An arginine on a loop, flanked by an alanine and a proline, is the most distinctive residue of this site on the ferrous iron transporter FeoA-like domain-containing protein from Pseudomonadota. Near it lie a histidine and several nonpolar residues on strands. The binder is an antibody Fv with a heavy chain (HC) and a light chain (LC). All structures and outcomes here are computed, and none has been checked by experiment.

Target sequence: MGMTLEELARGQIARVIGFRSEDSGLEPKLREIGFAEDDEVEIVHFGPLMARPVCVRLNRTLIALRRNEAAAIEVSIG

Starting design: VH: QVQLVQSGAEVKKPGASVKVSCKAFGYSFDLHFIHWVRQAPGQGLEWVGWILLFADMTNYAQKFQGRVTMTRDTSISTAYMELSRLRSDDTAVYYCARSEFESEYFDIWGQGTMVTVSS VL: DIQMTQSPSSVSASVGDRVTIACRASESISNWLNWYQQRPGKAPQLLIYAASNLASGVPSRFSGSGSGTDFTLTINSLQPEDFATYYCQQGYSEDYTFGGGTKLEIK

Predicted structure:
């Protein structure tokens, strides 16, 4: 069952299983940032609105993603 | 006691660029935004954009897209705003202001930097 | 972008008076409306956030109300230090916008 990174609760740990987006340029961007299948991810902080980014832990590194970027990363809890 | 301290006043000619700095004190590194807001003499407040100090992520008001660049140096807790191709109507006080990662309001403001563009 | 219209542009009042300042958004912004006070020659200071919450250290004579498109700032029993310019600001959209300001002057 695929869910997106943006759908995780704060502090909920998941693993990347793939990418989904209607924007064909988004997956290459996310891979260049460092996302890959089987990476460990969690949301550390949410911005209050869709115009604000989220703070994501990717393995042992903190990064910021825009909400649409986080919504393009498929994850699995478990 | 978070404090934002800005660089000094600048006088520039049309067509030049200006770079204003905003140094944060009282916190070494934080998940917060630095916004830039300007105020022309006798006028109201105009939002220019933000930079997320943790990451080099920016968002600029449409009016300034292509002329403004916001950067930061996390080792010295300093944000920068550079405005290029200056014109006389860019004359204003430029403020930096903080918002926390999970908020949308500006809780701490710098003292302002006067930028005067005159021929 | 979302236009913010403040009224009045200026108001003259006496110490002890009650003053109400209005701010109208061109579209619904829910409660994402903030108020700032700016004294002459100084940077703005946060007064009220999310329509009705007082910022830290702000006296209780200040209050905010409203939701959607229509918001008000009320100052009960004006004090000498309240003579300043007041700005509303929406934090709802990607391009943050301010109202035009309301200058509160001593009568």
């Amino acid at each position: 069952m695929g869910m997106t990174l943006e759908e995780l609760a704060r502090g909920q740990i998941a693993r990347v299983i793939g990418f989904r987006s209607e924007d064909s340029g988004l997956e290459p961007k996310l891979r260049e940032i460092g996302f890959a299948e089987d990476d460990e991810v969690e949301i550390v902080h949410f911005g209050p609105l869709m115009a604000r980014p989220v703070c994501v832990r990717l393995n042992r590194t903190l990064i910021a993603l825009r909400r649409n970027e986080a919504a393009a990363i498929e994850v699995s809890i478990g | 006691q978070v404090q934002l301290v800005q660089s000094g006043a600048e006088v520039k000619k049309p067509g030049a660029s200006v770079k204003v700095s905003c140094k944060a004190f009282g916190y070494s590194f934080d998940l917060h935004f630095i916004h830039w807001v300007r105020q022309a003499p006798g006028q109201g407040l105009e939002w220019v954009g933000w930079i997320l100090l943790f990451a080099d992520m920016t968002n600029y008001a449409q009016k300034f897209q292509g002329r403004v660049t916001m950067t930061r140096d996390t080792s010295i807790s300093t944000a920068y705003m550079e405005l290029s191709r200056l014109r006389s109507d860019d004359t204003a006080v430029y403020y930096c202001a903080r918002s926390e990662f999970e908020s949308e309001y500006f809780d701490i403001w710098g003292q302002g930097t006067m930028v005067t563009v005159s021929s | 972008d979302i236009q913010m219209t403040q009224s009045p542009s200026s108001v003259s009042a006496s110490v002890g008076d009650r003053v109400t300042i209005a701010c109208r958004a061109s579209e619904s912004i829910s409660n994402w409306l903030n108020w700032y006070q700016q004294r002459p020659g100084k940077a703005p200071q946060l007064l009220i956030y999310a329509a009705s919450n007082l910022a830290s250290g702000v006296p209780s004579r200040f209050s905010g109300s409203g939701s959607g498109t229509d918001f008000t700032l009320t100052i009960n029993s004006l004090q000498p230090e309240d003579f300043a310019t007041y700005y509303c600001q929406q934090g709802y959209s990607e391009d943050y916008t301010f109202g035009g300001g309301t200058k509160l002057e001593i009568k």

Numbering runs sequentially along each chain. Binder residues carry HC or LC, and residues without a prefix belong to the target. Each mutant is made from the best design so far, the template, and compared with it.

## HC E102F

HC E102, in CDR-H3, forms a salt bridge with target R10 and a hydrogen bond to H45. Probably, HC E102F leaves the binder holding the target far less tightly. The mutant has no reliable pose, so its contacts cannot explain the drop. Phenylalanine can make neither polar interaction, but one substitution does not show that they are required. The template stays.

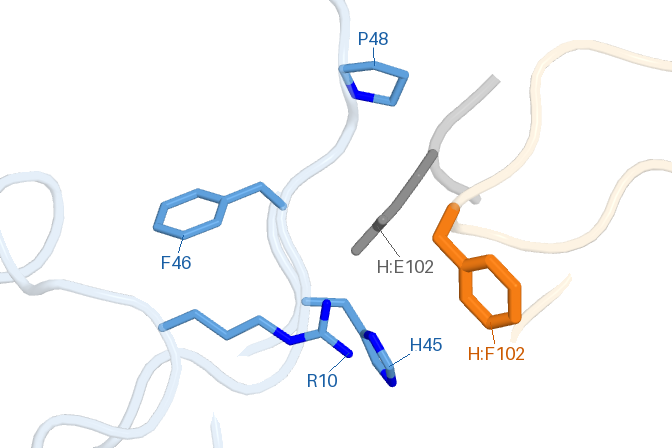
HC E102F is shown near R10, H45, F46 and P48, with the old side chain gray, the new one orange and target residues blue. Here and below, any dashes link polar atoms that lie close in one sampled model; the text follows the consensus of the predictions, so the two can differ.

## HC F33Y

HC F33, in CDR-H1, rests against the loop arginine, R52, and its neighbor P53. Here is the prediction for HC F33Y: binding is up. The tyrosine only grazes those residues, while the LC G91 backbone gains a hydrogen bond to R52. The benefit may therefore be indirect, with the arginine settling against the light chain. This mutant becomes the template.

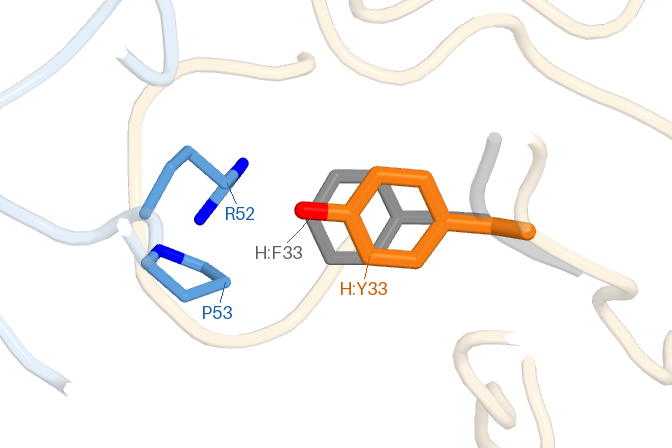
HC F33Y is shown beside target R52 and P53.

## HC F101I

HC F101, in CDR-H3, lies across H45, F46, P53, V54 and C55. With isoleucine in its place, predicted binding gets worse. HC I101 keeps the packing against C55 and makes a backbone hydrogen bond to H45, but the pose shifts, gaining contacts to R52 and losing others to H45 and A64. A smaller, branched side chain probably cannot cover this patch as a flat ring does. HC F101 stays.

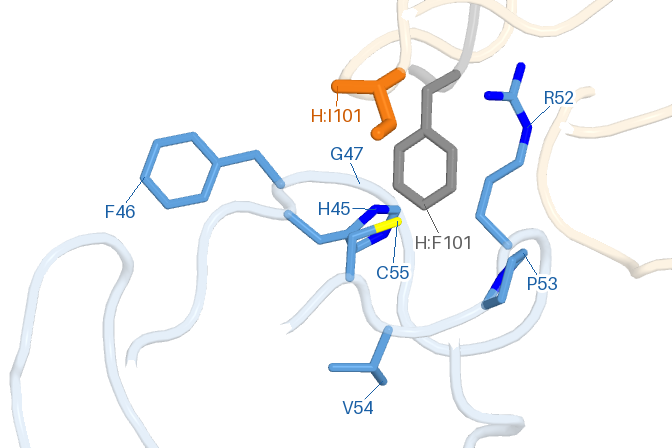
HC F101I is shown among target H45, F46, G47, R52, P53, V54 and C55.

## HC E102W

In the template, HC E102 pairs with R10 and both hydrogen-bonds to and leans on H45. When you put HC E102W into the binder, predicted affinity holds about level. Tryptophan gives up the polar interactions but still lies against H45, where its broad ring may make up the difference. The salt bridge thus looks dispensable, though why phenylalanine fares so differently in the starting design is unexplained. The template is unchanged.

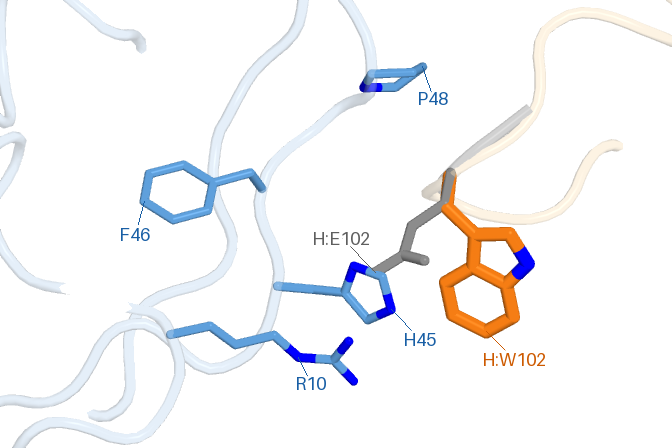
HC E102W is shown with target R10, H45, F46 and P48.

## LC W32Y

LC W32, in CDR-L1, covers the target loop residues P48 and L49. Against the template, LC W32Y is predicted to leave binding about the same. Tyrosine keeps the L49 contact but not the one to P48, and HC A55 loses touch with A64. A smaller aromatic ring seems sufficient here. The template keeps its tryptophan.

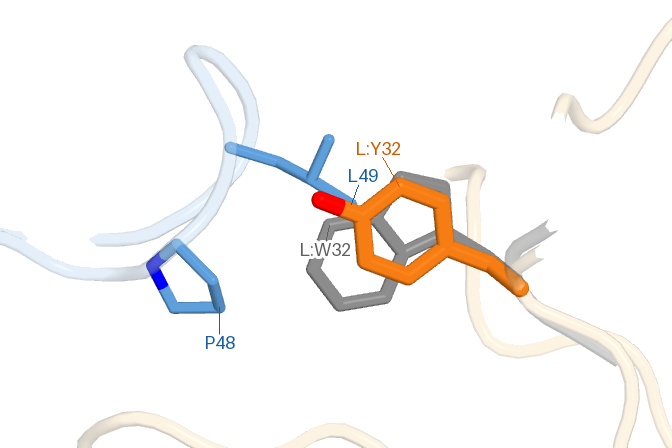
LC W32Y is shown next to target P48 and L49.

## HC F101W

This mutation enlarges the ring that spans H45, F46, P53, V54 and C55. HC F101W is expected to loosen the binder's hold. Tryptophan reaches most of the same patch but misses F46. Elsewhere, contacts form with the F46 backbone and A51, while HC L31 leaves H45, HC A55 leaves A64 and LC G91 loses its bond to R52. The extra bulk probably disturbs the surrounding fit, so being aromatic is not enough. HC F101 is retained.

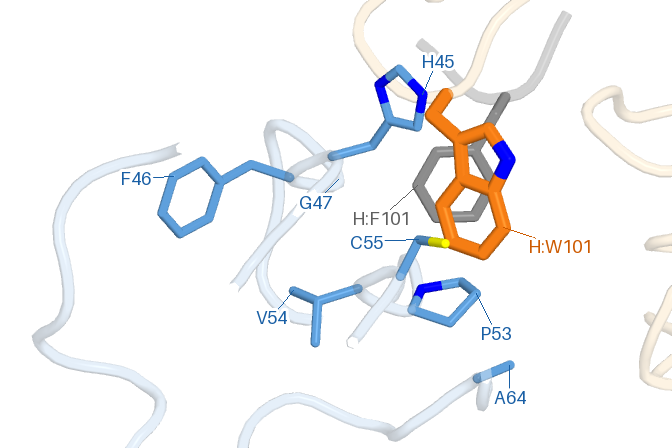
HC F101W is shown against target H45, F46, G47, P53, V54, C55 and A64.

## HC E104T

HC E104, in CDR-H3, presses against P48, L49 and R52 and forms a salt bridge with that arginine. The computed call for HC E104T is that binding is up. Threonine hardly reaches any of these residues, so new contacts do not explain the gain. Perhaps a short, neutral side chain leaves the target loop more room. A salt bridge in a model is not automatically worth keeping. The mutation joins HC F33Y in the template.

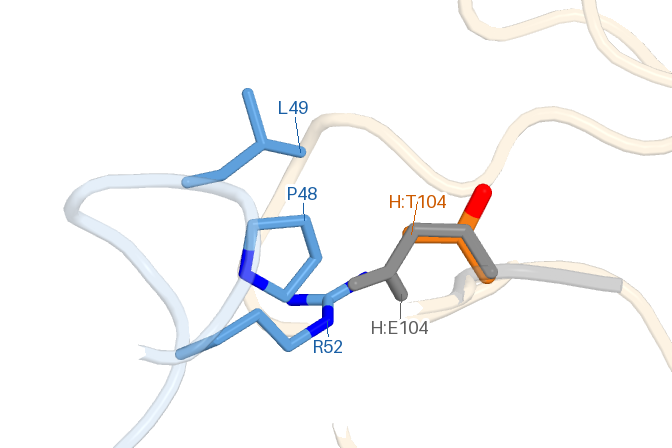
HC E104T is shown beside target P48, L49 and R52.

## HC F101N

Here a small polar amide replaces the ring lying on H45, F46, P53, V54 and C55. When it comes to HC F101N, modelled binding gets much worse. No dependable pose emerges, so there are no new contacts to read. Taken with isoleucine and tryptophan, the result suggests that this largely nonpolar patch prefers both the hydrophobicity and the shape of phenylalanine. The template stands.

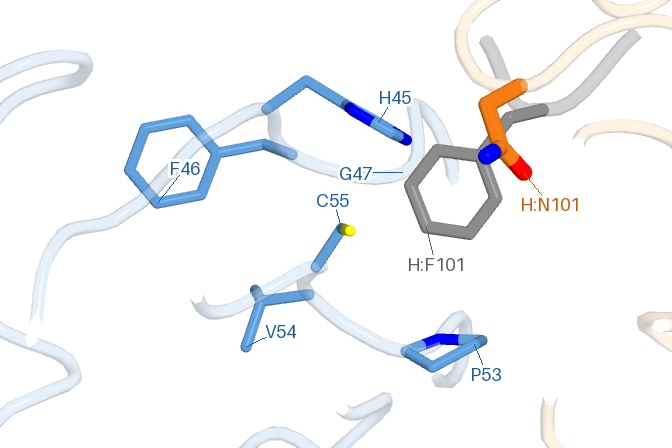
HC F101N is shown with target H45, F46, G47, P53, V54 and C55.

## HC M57V

HC M57, in CDR-H2, stretches along P53, A64, L65 and R66. Put valine there, and predicted affinity falls. HC V57 touches only A64, and the backbone of neighboring HC T58 loses its hydrogen bond to R66. Both side chains are nonpolar, so the likely difference is methionine's reach and flexibility. The methionine stays.

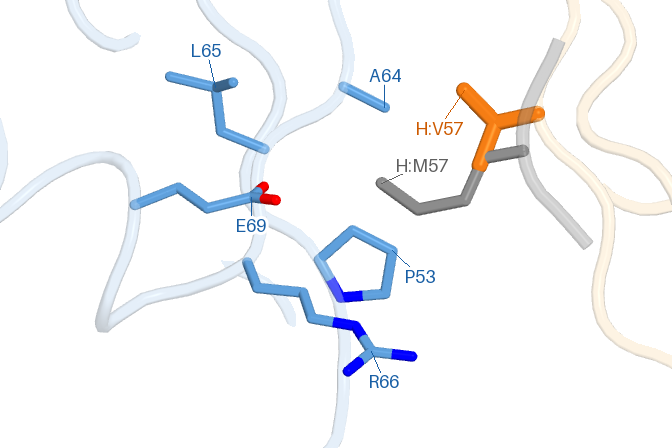
HC M57V is shown near target P53, A64, L65, R66 and E69.

## HC L31Y/T58I/E102K with LC E94Q

In the template, HC L31 touches H45, the HC T58 backbone bonds to R66, HC E102 hydrogen-bonds to H45, and LC E94 forms a salt bridge with R66. Together, the four mutations are predicted to make a far poorer binder. The mutant cannot be placed on the target with confidence. Removing two acidic groups and adding a lysine may suit this arginine-bearing surface badly, but no single mutation can be blamed. None is carried forward.

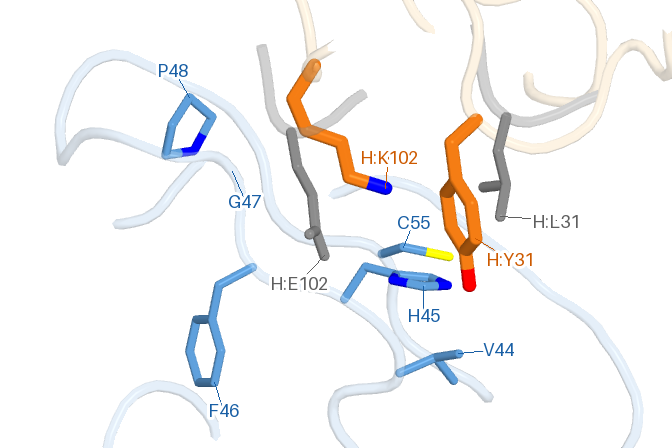
HC L31Y/E102K, laid onto the template's pose, is shown near target V44, H45, F46, G47, P48 and C55.

## HC L53Y

HC L53 sits in CDR-H2 without any lasting contact with the target. Probably, HC L53Y leaves the binder attached about as tightly as before. The tyrosine finds no consistent partner either, which likely explains the indifference: a residue can belong to a CDR without belonging to the interface. The template keeps leucine.

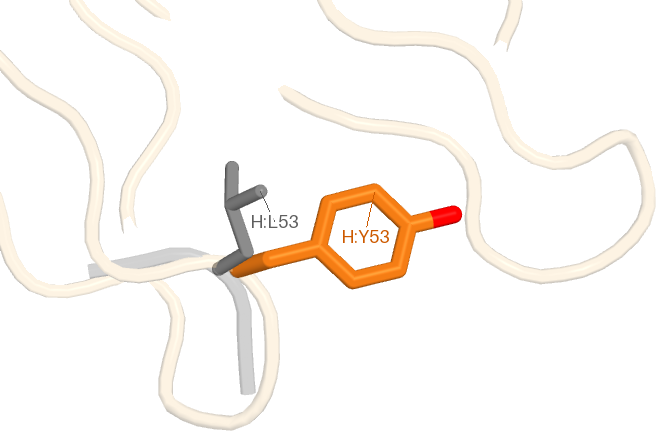
HC L53Y is shown with no target residue close enough to draw.

## HC D30T/D56G/E102W with LC W32Y

HC D30 and HC D56, in CDR-H1 and CDR-H2, have no persistent target contacts. HC E102 hydrogen-bonds to H45, and LC W32 covers P48 and L49. Here is the prediction for the combination: binding is up.

HC T30 and HC G56 still lack steady partners, HC W102 lies against H45, and LC Y32 touches L49 while hydrogen-bonding to the P48 backbone. Elsewhere, HC L52 meets P53, HC T104 meets P48 and the LC Y92 backbone bonds to R52. HC L31 lets go of H45, and HC M57 of L65 and R66.

HC E102W and LC W32Y are each neutral alone on an earlier template. The gain could come from replacing the aspartates, from the changed background or from the mutations acting together, so none gets individual credit. All four enter the template.

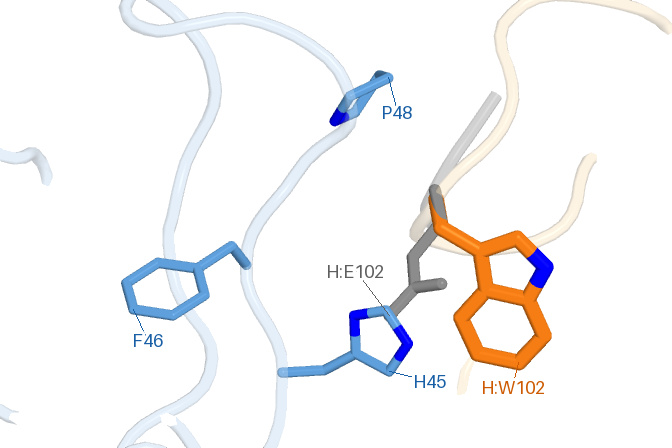
HC E102W, one of the four mutations, is shown with target H45, F46 and P48.

## HC F54L

HC F54, in CDR-H2, sits on the strand residues C55, L62, I63 and A64. With HC F54L, computed binding gets much worse. Leucine retains only L62. Although contacts appear at A51, R52 and R66, LC G91 and LC Y92 lose their backbone bonds to R52, and LC Y92 leaves L49. The ring probably anchors the binder on this hydrophobic surface in a way that also helps seat the light chain. HC F54 stays.

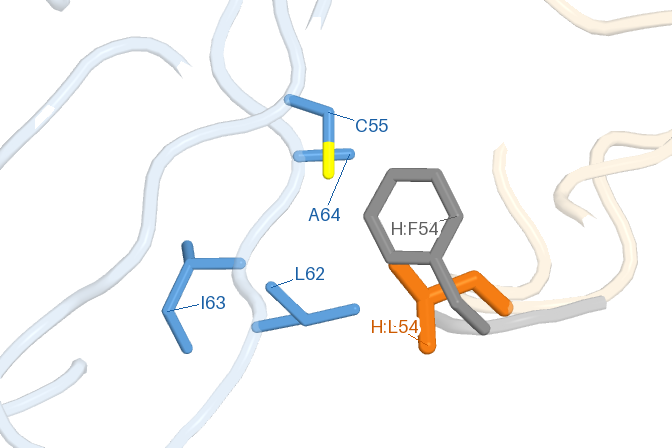
HC F54L is shown against target C55, L62, I63 and A64.

## LC E94I

LC E94, in CDR-L3, lies along R52 and forms a salt bridge with R66. When you put LC E94I into the binder, expected affinity falls. Isoleucine preserves the packing against R52 but cannot pair with R66, so the missing charge is the likely cost. The template keeps glutamate.

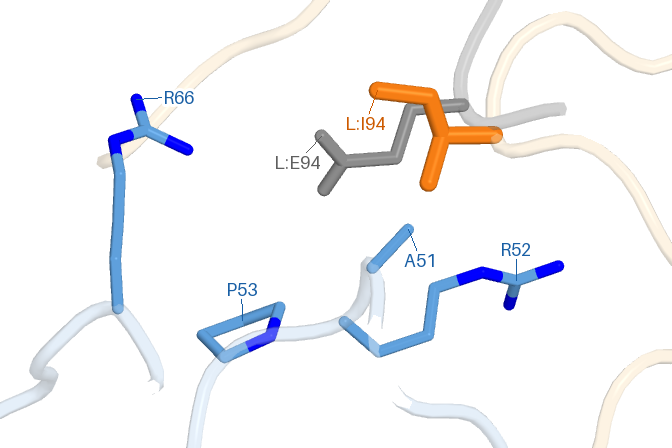
LC E94I is shown near target A51, R52, P53 and R66.

## LC S93G

LC S93, also in CDR-L3, hydrogen-bonds to R52 through its backbone. Against the template, LC S93G is predicted to give a poorer binder. Glycine keeps that bond, but LC Y92 loses its own to R52, and LC E94 parts from both R52 and R66. Glycine's flexibility may loosen the loop, which would explain how a side chain can matter when only the backbone makes contact. The serine stays.

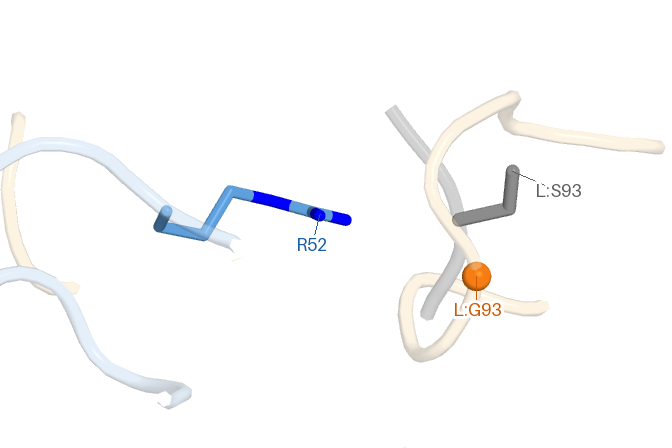
LC S93G is shown beside target R52.

## The resulting design

The best design overall carries HC D30T/F33Y/D56G/E102W/E104T and LC W32Y. It is predicted to bind far better than the start, and its interface is modelled with confidence.

Its sequence: VH: QVQLVQSGAEVKKPGASVKVSCKAFGYSFTLHYIHWVRQAPGQGLEWVGWILLFAGMTNYAQKFQGRVTMTRDTSISTAYMELSRLRSDDTAVYYCARSEFWSTYFDIWGQGTMVTVSS VL: DIQMTQSPSSVSASVGDRVTIACRASESISNYLNWYQQRPGKAPQLLIYAASNLASGVPSRFSGSGSGTDFTLTINSLQPEDFATYYCQQGYSEDYTFGGGTKLEIK

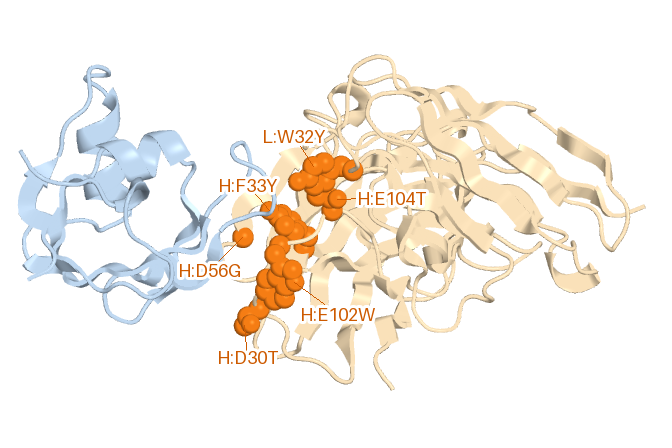
The whole final complex is shown with the target pale blue, the binder pale orange and the side chains that differ from the start as orange spheres.

## What this target wants

The predictions favor two phenylalanine anchors: HC F101 across H45 to G47 and P53 to C55, and HC F54 on C55 and L62 to A64. Beside them, a long, flexible HC M57 covers P53 and A64, supported by the nonpolar HC L52 and HC A55. The aromatic HC W102 and LC Y32 fit against H45 and the P48 and L49 loop, respectively, though neither helps when tried alone.

Around R52, the models favor hydrogen bonds from the backbones of LC G91, LC Y92 and LC S93 and from the side chain of LC Y96, with an acidic LC E94 paired to R66. They prefer tyrosine to phenylalanine at HC 33, and a small, neutral threonine to glutamate at HC 104.

The predictions argue against resizing the HC F101 ring or making that position polar, trading HC F54 for leucine, shortening HC M57, removing the charge of LC E94, and placing glycine at LC 93 or phenylalanine at HC 102.